# Side-chain swaps in a minibinder against a clostridial HicB-like protein

The target was a HicB-like antitoxin domain-containing protein from Clostridia, with the sequence: MYESNYIFPAIIEYLGEKDYNVSFVDLNIMTYGQSLAEAFDMAEDALKLEIFDLYSDKLEIPKATDVKDITVKEGQTLILVKVKLMDILKEYDNKAVKKTLTIPSWLDKLGDEHKVNYSQILQEALKEKFKVN

The starting design was a helical minibinder of 76 residues: MSEKEKAIAEIEQLLKEIDELFKQLDAEKDPEKRIDLLKQIRKRIHRIFKLIVAYNIDPIPYKPYFAKTWKVVASN

Modelled complex:
């Protein structure tokens, strides 16, 4: 079972000018940035991609270590990174699938007359229904 | 070849693929295709970092390359 949201602790370590290393406590991934702001952005990106890899491979996503159980050393900053599964899938899971549908004949004729892209219209309607971009 | 040497070889191949994707990005004007190319670059960078962690590879030689890459990815 996959959750709708994931929050994982990460450690940003300042290693010198323009060198902020990011490691995750519960995941075998790293990244880095040349500033604290870049390190935050790269941490979110790395987490999204790792969750997507695990989800796509049907693997279990580890339980996050509780913040109170994490020791932060001198020069380290603990951050919490939150990602939403739906945002990850929208961004990275763009495989097309076929759906066989039926619609009333008058709508089919109207759509054909105006040469509409039925797949695009369906996608737009689904995105609106679920309030996704 | 050891597993670590294989991982380093994969990293080098991924870097070549990233360079090629940047050439494609420089030529691409369609916003949706540009977004797809950027995602392909980000996925390969992610794979490289996973290999670095998994095989205890020194990340320092790769950081200058990724500093330049990040600025291009973030600006698009």
């Amino acid at each position: 079972m996959y959750e709708s949201n994931y929050i994982f602790p990460a450690i940003i370590e300042y290693l010198g000018e323009k060198d902020y290393n990011v490691s995750f406590v519960d995941l075998n991934i790293m990244t880095y940035g040349q500033s604290l702001a870049e390190a935050f952005d790269m941490a979110e990106d790395a987490l999204k991609l790792e969750i997507f890899d695990l989800y796509s491979d049907k693997l279990e996503i580890p339980k996050a270590t509780d913040v109170k159980d994490i020791t932060v050393k001198e020069g380290q900053t603990l951050i919490l990174v939150k990602v939403k599964l739906m945002d990850i899938l929208k961004e990275y899971d763009n495989k097309a699938v076929k759906k066989t549908l039926t619609i009333p004949s008058w709508l089919d004729k109207l759509g054909d007359e105006h040469k509409v892209n039925y797949s695009q219209i369906l996608q737009e309607a689904l995105k609106e229904k679920f309030k996704v971009n | 070849m050891s597993e670590k040497e294989k991982a380093i070889a994969e990293i080098e191949q991924l870097l070549k693929e990233i360079d090629e994707l940047f050439k494609q990005l420089d030529a691409e004007k369609d916003p949706e295709k540009r977004i797809d190319l950027l995602k392909q670059i980000r996925k390969r960078i992610h794979r490289i970092f996973k290999l670095i962690v998994a095989y205890n590879i020194d990340p320092i030689p790769y950081k200058p390359y990724f500093a330049k890459t990040w600025k291009v990815v973030a600006s698009n």

The site on the target joined a stretch of loop and strand, Asn28 to Gln34, to a helix in which nonpolar Met42, Ala46 and Leu49 lay among acidic Glu38, Asp41, Asp45, Glu50 and Asp53. Target Asp19, Asn21, Glu91 and Tyr92 extended this surface, which the binder met with its second and third helices. All structures were modeled, and every statement about binding is a prediction drawn from those models, not a measurement. Each variant was built from the best design so far, called the incumbent, and compared with it.

## The central strand and its polar surroundings

The first variant combined lysine 39 to asparagine, phenylalanine 49 to histidine and phenylalanine 66 to tyrosine, and computed binding went down sharply. Binder Lys39 had touched target Glu91 and Tyr92, while Phe49 lay along target Met30, Thr31 and Tyr32, and Phe66 also met that tyrosine. The variant could not be placed reliably on the target, so there were no new contacts to explain the loss.

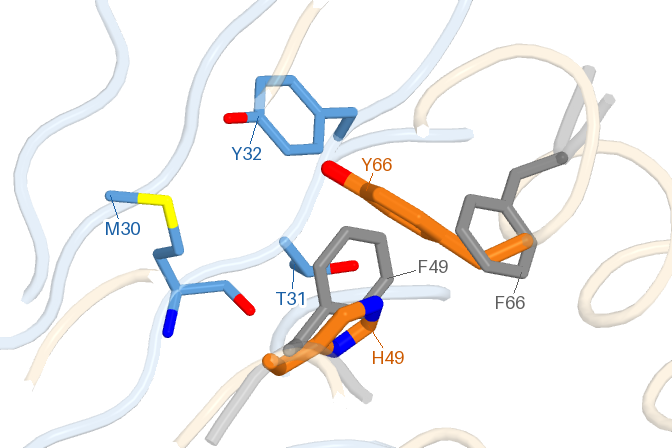
Binder phenylalanine 49 to histidine and phenylalanine 66 to tyrosine, with old side chains gray, new ones orange, and target Met30, Thr31 and Tyr32 blue. Throughout, dashed lines are the polar contacts of just the one model drawn; the text counts only contacts that most of the models share.

Swapping arginine 42 to lysine, phenylalanine 49 to methionine and alanine 67 to glutamine was predicted to be harmless. Lys42 preserved the salt bridges to target Asp45 and Glu91 but lacked the hydrogen bond to Tyr92. Met49 touched only target Met30, Gln67 stayed against target Gln34, and binder Phe66 gained target Met42. Keeping a positive charge at position 42 may have helped the set to be tolerated, but none of it was carried forward.

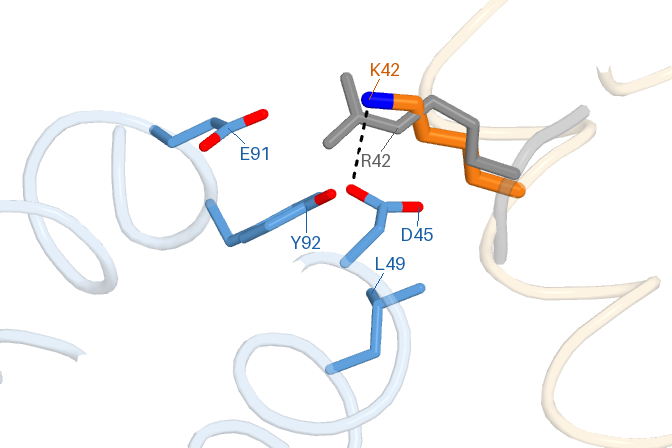
Binder arginine 42 to lysine, beside target Asp45, Glu91 and Tyr92.

Arginine 42 to threonine, lysine 43 to arginine and proline 64 to leucine together gave a poorer predicted binder. Thr42 only grazed target Leu49, giving up the arginine's bonds to Asp45, Glu91 and Tyr92. Position 43 traded target Tyr92 for Leu49, Phe52 and a salt bridge with Asp53, while position 64 made no lasting contact in either form. The lost charge at 42 was a plausible cause, though it was not tested alone.

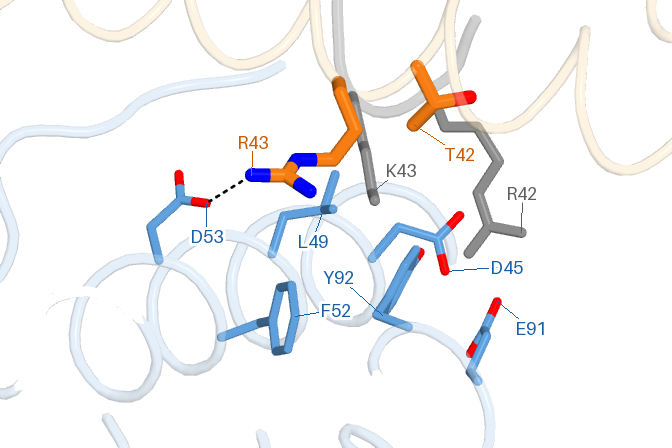
Binder lysine 43 to arginine and arginine 42 to threonine, with target Asp45, Leu49, Phe52, Asp53, Glu91 and Tyr92.

The single swap of lysine 63 to valine was predicted to be harmful. From the third helix, the lysine had formed a salt bridge with target Asp19 and hydrogen bonds with Asn21 and Tyr32. Valine retained only packing against Tyr32, suggesting that this polar patch needed a longer side chain able to carry charge or donate hydrogen bonds.

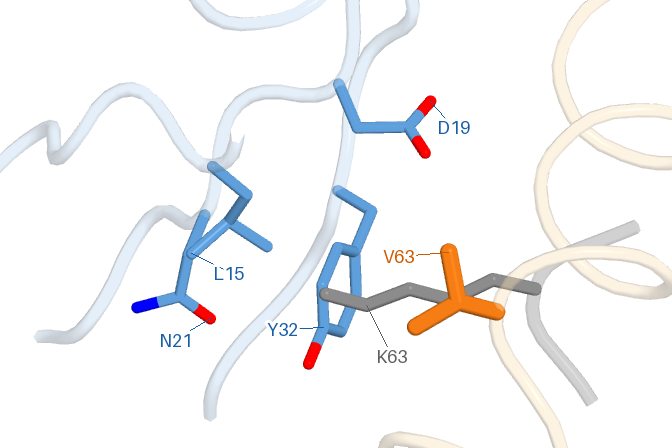
Binder lysine 63 to valine, near target Asp19, Asn21 and Tyr32.

## Around target Tyr92

With lysine 39 to phenylalanine, proline 59 to valine and alanine 67 to leucine, computed binding stayed about level. Phe39 rested against target Phe52 and Tyr92 but lost the hydrogen bond to the Glu91 backbone. Val59, in a binder loop, touched target Met30 as the proline had, and Leu67 met target Tyr32 and Gln34 without the alanine's backbone hydrogen bond. Gains and losses may have canceled, and the starting design remained the incumbent.

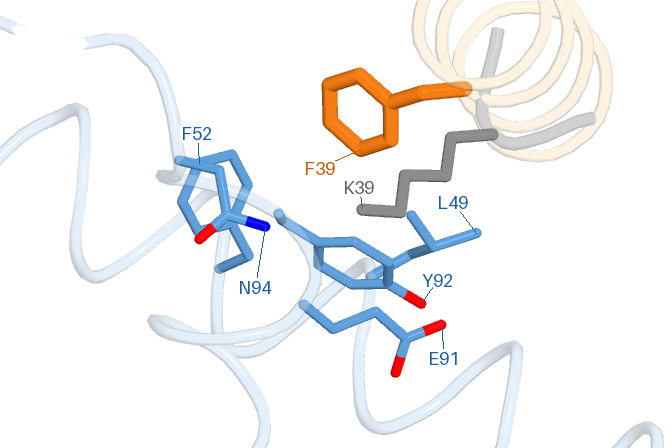
Binder lysine 39 to phenylalanine, with target Phe52, Glu91 and Tyr92.

When lysine 39 to isoleucine was made alone, computed binding went up. This second-helix position gave up target Glu91 and kept Tyr92, while binder Lys43 gained packing against target Phe52. A nonpolar side chain probably suited the tyrosine ring better than a charged one, which is costly to shield from water. The Ile39 variant became the incumbent.

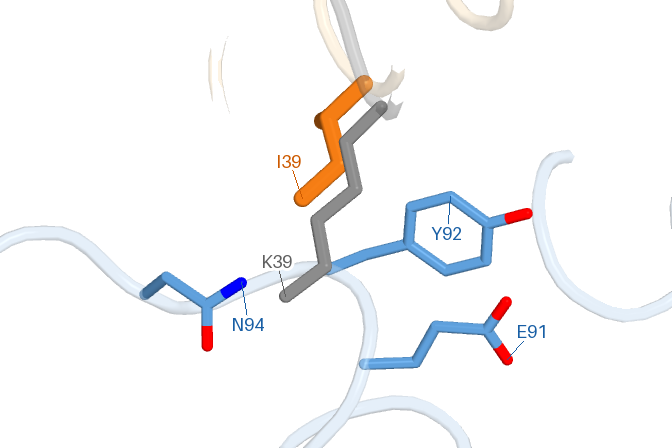
Binder lysine 39 to isoleucine, beside target Glu91, Tyr92 and Asn94.

## Target Ile29, Met30 and the adjoining helix

Changing phenylalanine 49 to glycine produced a better predicted binder. In the incumbent, the ring had covered target Met30 and Thr31, whereas glycine scarcely reached Met30. Binder Ile52 now met that methionine, however, and binder Phe66 settled against both Met30 and Thr31, although binder Lys43, Pro59 and Lys63 lost some contact. Glycine usually destabilizes a helix, so the gain probably came from making room for its neighbors. Gly49 was carried forward with Ile39.

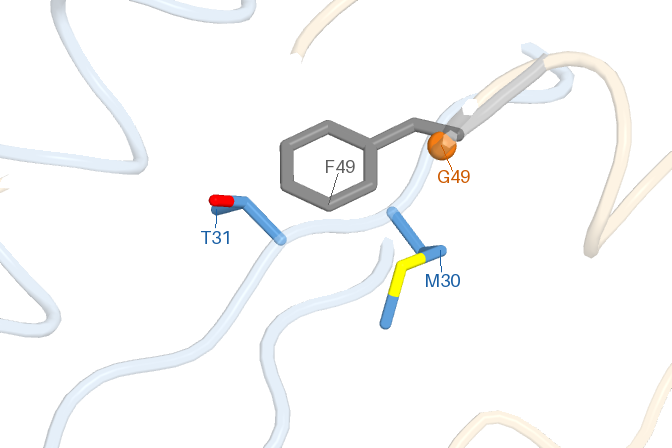
Binder phenylalanine 49 to glycine, opposite target Met30 and Thr31.

A variant bearing glutamine 24 to glutamate, histidine 46 to tyrosine and tryptophan 70 to asparagine was a far poorer predicted binder. His46 had nestled among target Ile29, Ala46, Leu49 and Glu50. Tyrosine hydrogen-bonded to target Glu50 and Asp53 but left Ile29 and Ala46. Asn70 kept target Met42 and reached the Tyr32 backbone while losing Glu38 and Asp41. Since position 24 had no stable contact, the lost packing at 46, 70 or both seemed the likelier cause.

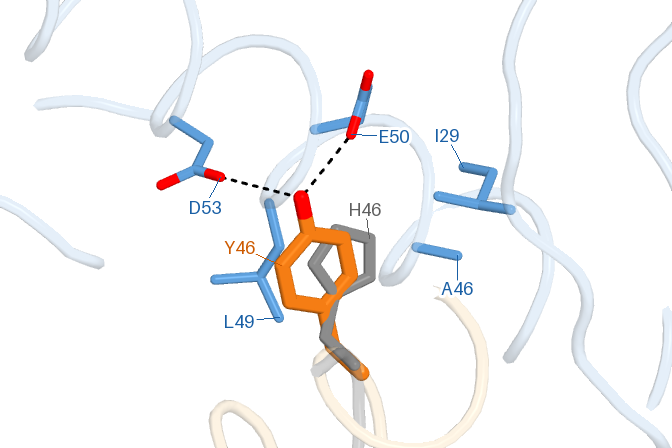
Binder histidine 46 to tyrosine, among target Ile29, Ala46, Leu49, Glu50 and Asp53.

Glycine 49 to isoleucine sent computed binding down. The new side chain reached target Ile29 and Met30, but binder His46 lost its contact with the former and binder Ile52 with the latter. This supported the inference that bulk at position 49 crowded out more useful packing, and the glycine stayed.

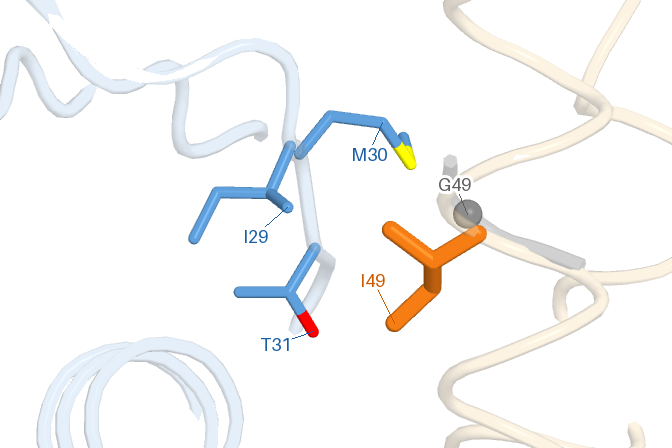
Binder glycine 49 to isoleucine, facing target Ile29, Met30 and Thr31.

One residue along the helix, lysine 50 to asparagine was predicted to be very harmful. The lysine had lain against target Ile29 and formed salt bridges with Glu50 and Asp53. Asparagine offered hydrogen bonds to target Glu50 and the Asn28 backbone, and binder His46, Phe66 and Trp70 also lost contacts. A short, neutral amide apparently could not replace a side chain that served both the nonpolar surface and the acids beside it.

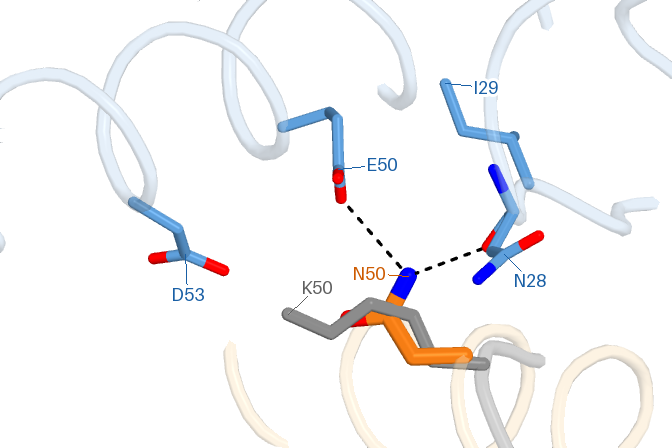
Binder lysine 50 to asparagine, with target Asn28, Ile29, Glu50 and Asp53.

The combination of isoleucine 35 to lysine, leucine 38 to glycine and isoleucine 39 to tyrosine was predicted to be helpful. Tyr39 kept the contact with target Tyr92 and extended to Leu49, while binder Arg42 added packing against target Asp45. Binder positions 35 and 38 had no persistent target contact before or after. The ring's longer reach was the most visible explanation, but indirect effects of the other swaps could not be excluded. All three entered the incumbent.

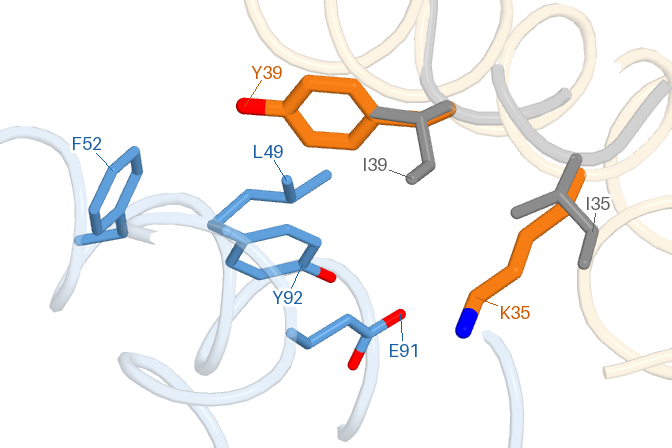
Binder isoleucine 39 to tyrosine and isoleucine 35 to lysine, with target Leu49, Phe52, Glu91 and Tyr92.

After histidine 46 to lysine, lysine 50 to tyrosine and threonine 69 to isoleucine, computed binding went down steeply. Lys46 took over the salt bridges to target Glu50 and Asp53, Tyr50 touched only target Asn28, and Ile69 met target Met42 as the threonine had. Target Ile29, however, lost its packing with binder positions 46, 50 and 53. Pairing the same acids from another position was not enough in this combination, perhaps because the nonpolar surface was left uncovered.

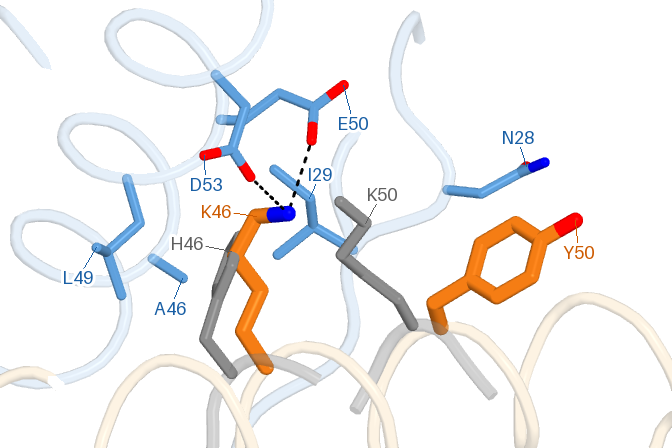
Binder histidine 46 to lysine and lysine 50 to tyrosine, near target Asn28, Ile29, Glu50 and Asp53.

## Along the acidic helix and its strand border

Alanine 67 to asparagine, threonine 69 to isoleucine and tryptophan 70 to asparagine, all in the third helix, made a poorer predicted binder. Asn67 still touched target Gln34, but position 69 lost target Met42. Asn70 again held that methionine and bonded to the target's Tyr32 backbone, without the tryptophan's contacts to Glu38 and Asp41. Removing the broad ring may have loosened the fit, although the swaps could not be separated.

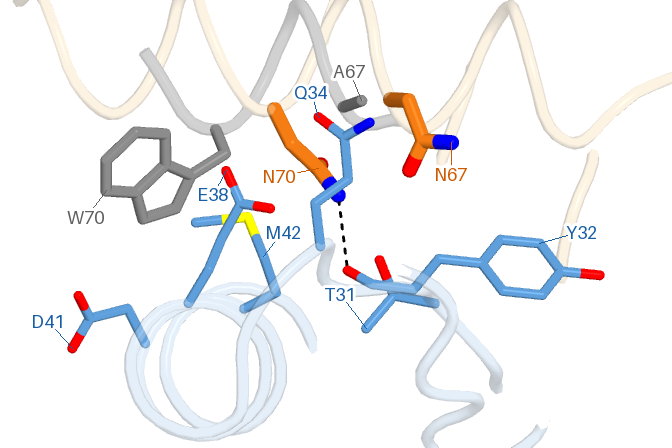
Binder tryptophan 70 to asparagine and alanine 67 to asparagine, with target Tyr32, Gln34, Glu38, Asp41 and Met42.

Histidine 46 to valine left computed binding essentially unchanged. Valine preserved the packing against target Ile29, Ala46 and Leu49 but made no hydrogen bonds to Glu50, and binder Lys50 lost its salt bridge to target Asp53. Filling this nonpolar patch therefore seemed to matter more than the histidine's polar bonds. The incumbent kept His46.

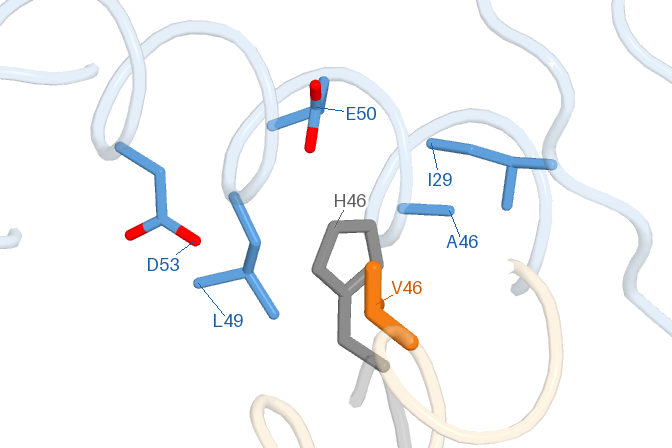
Binder histidine 46 to valine, among target Ile29, Ala46, Leu49 and Glu50.

The swap of isoleucine 52 to threonine was predicted to be harmless. The smaller, more polar residue only brushed target Met30, against which the isoleucine had packed. Binder Pro59 regained contact with that methionine, possibly in compensation. With no clear gain, Ile52 was retained.

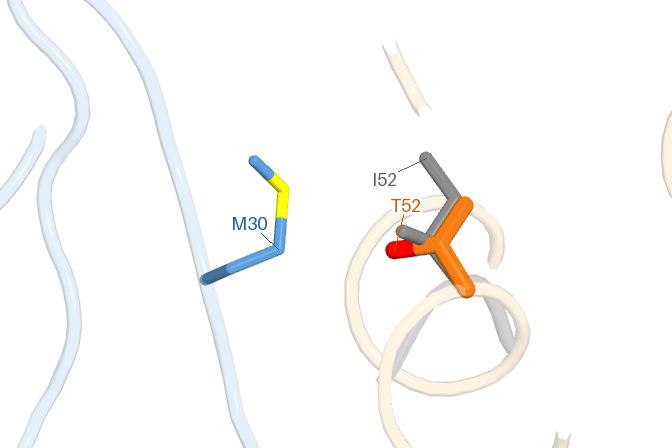
Binder isoleucine 52 to threonine, beside target Met30.

Together, tyrosine 39 to methionine, glycine 49 to tryptophan and tryptophan 70 to asparagine yielded a much poorer predicted binder. Met39 touched target Glu91 and Tyr92 but not Leu49, and Asn70 lost target Asp41 while forming hydrogen bonds elsewhere. Trp49 spread across target Met30, Thr31 and Tyr32, as binder Lys50 and Ile52 came away from target Ile29 and Met30, respectively. This resembled the crowding inferred for Ile49, though any of the swaps could have contributed.

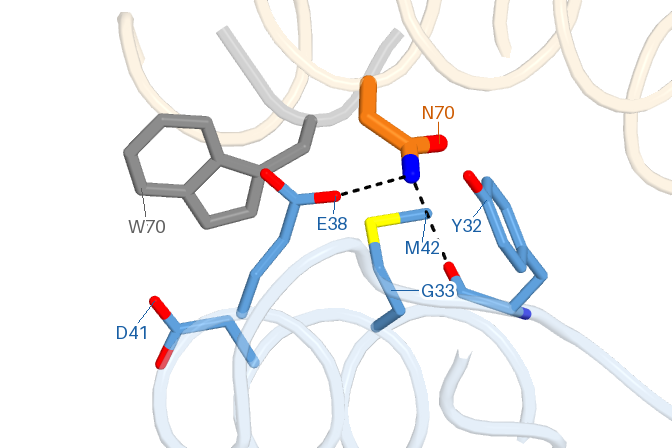
Binder tryptophan 70 to asparagine, near target Tyr32, Glu38, Asp41 and Met42.

On its own, tryptophan 70 to arginine was predicted to be harmful. Arginine still lay against target Glu38, Asp41 and Met42 and formed a salt bridge with Asp41, while binder Asn76 gained hydrogen bonds to target Asp41 and Glu44. Yet binder Phe66 and Thr69 both lost target Met42. The tryptophan probably supported a cluster around that methionine that was worth more than the added charge pairing.

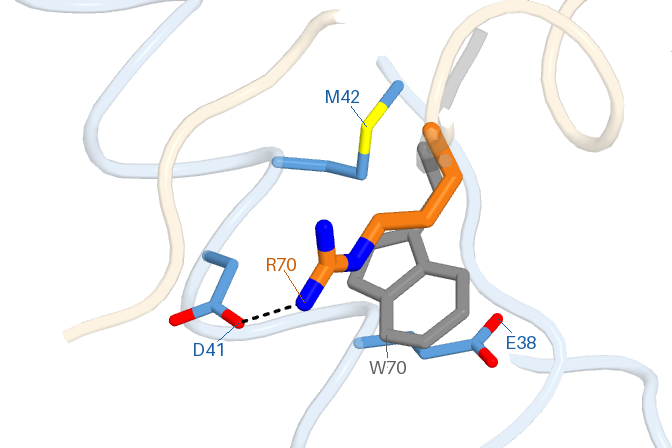
Binder tryptophan 70 to arginine, against target Glu38, Asp41 and Met42.

With phenylalanine 22 to isoleucine, histidine 46 to tyrosine and valine 73 to isoleucine, computed binding went down by a wide margin. Tyr46 shifted toward target Met42 and Asp45 and away from Ile29 and Glu50. Ile73 kept target Asp45 but lost the valine's contacts with Asp41 and Met42. Position 22, in the first helix, had no regular contact with the target. Tyrosine may have been too large for position 46, but it was never tested there alone.

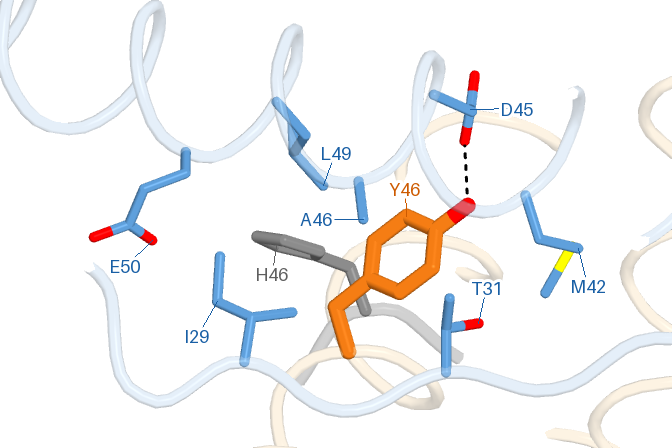
Binder histidine 46 to tyrosine, with target Ile29, Met42, Asp45, Ala46, Leu49 and Glu50.

## The interface as a whole

The best design carried isoleucine 35 to lysine, leucine 38 to glycine, lysine 39 to tyrosine and phenylalanine 49 to glycine. It was a far better predicted binder than the start, and its interface was modeled with confidence.

Its sequence was: MSEKEKAIAEIEQLLKEIDELFKQLDAEKDPEKRKDLGYQIRKRIHRIGKLIVAYNIDPIPYKPYFAKTWKVVASN

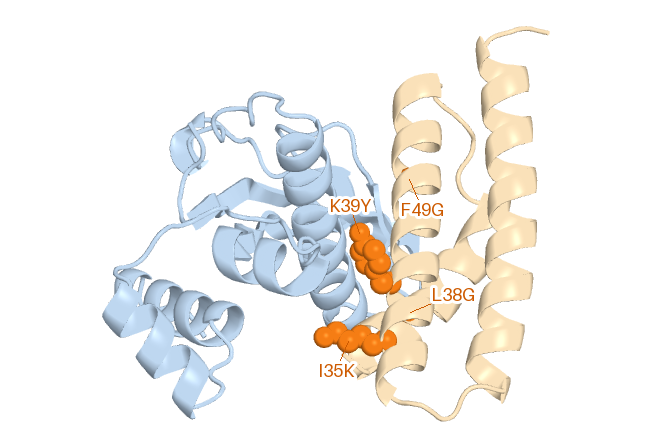
The whole final complex, with the target pale blue, the binder pale orange and the side chains that differ from the start as orange spheres.

On the binder's second helix, the predictions favored a largely nonpolar side chain at 39, such as isoleucine or tyrosine, against target Tyr92, and histidine or valine at 46 to cover target Ile29, Ala46 and Leu49. They favored glycine at 49, which appeared to let binder Phe66 reach further across the strand. Long, positive side chains were preferred opposite several acids: Lys50 at target Glu50, Lys63 of the third helix at target Asp19 and, on less direct evidence, arginine or lysine at 42 by target Asp45 and Glu91. Around target Met42, the preference was for Trp70, accompanied by binder Phe66, Thr69 and Val73.

The predictions argued against restoring bulk at 49, putting short, neutral residues at 50 or 63, and exchanging Trp70 for a polar or charged residue. Tyrosine and lysine at 46 were also disfavored, though only in combined swaps. Overall, they favored a binder that paired this target's acids while keeping its Ile29, Met30 and Met42 covered.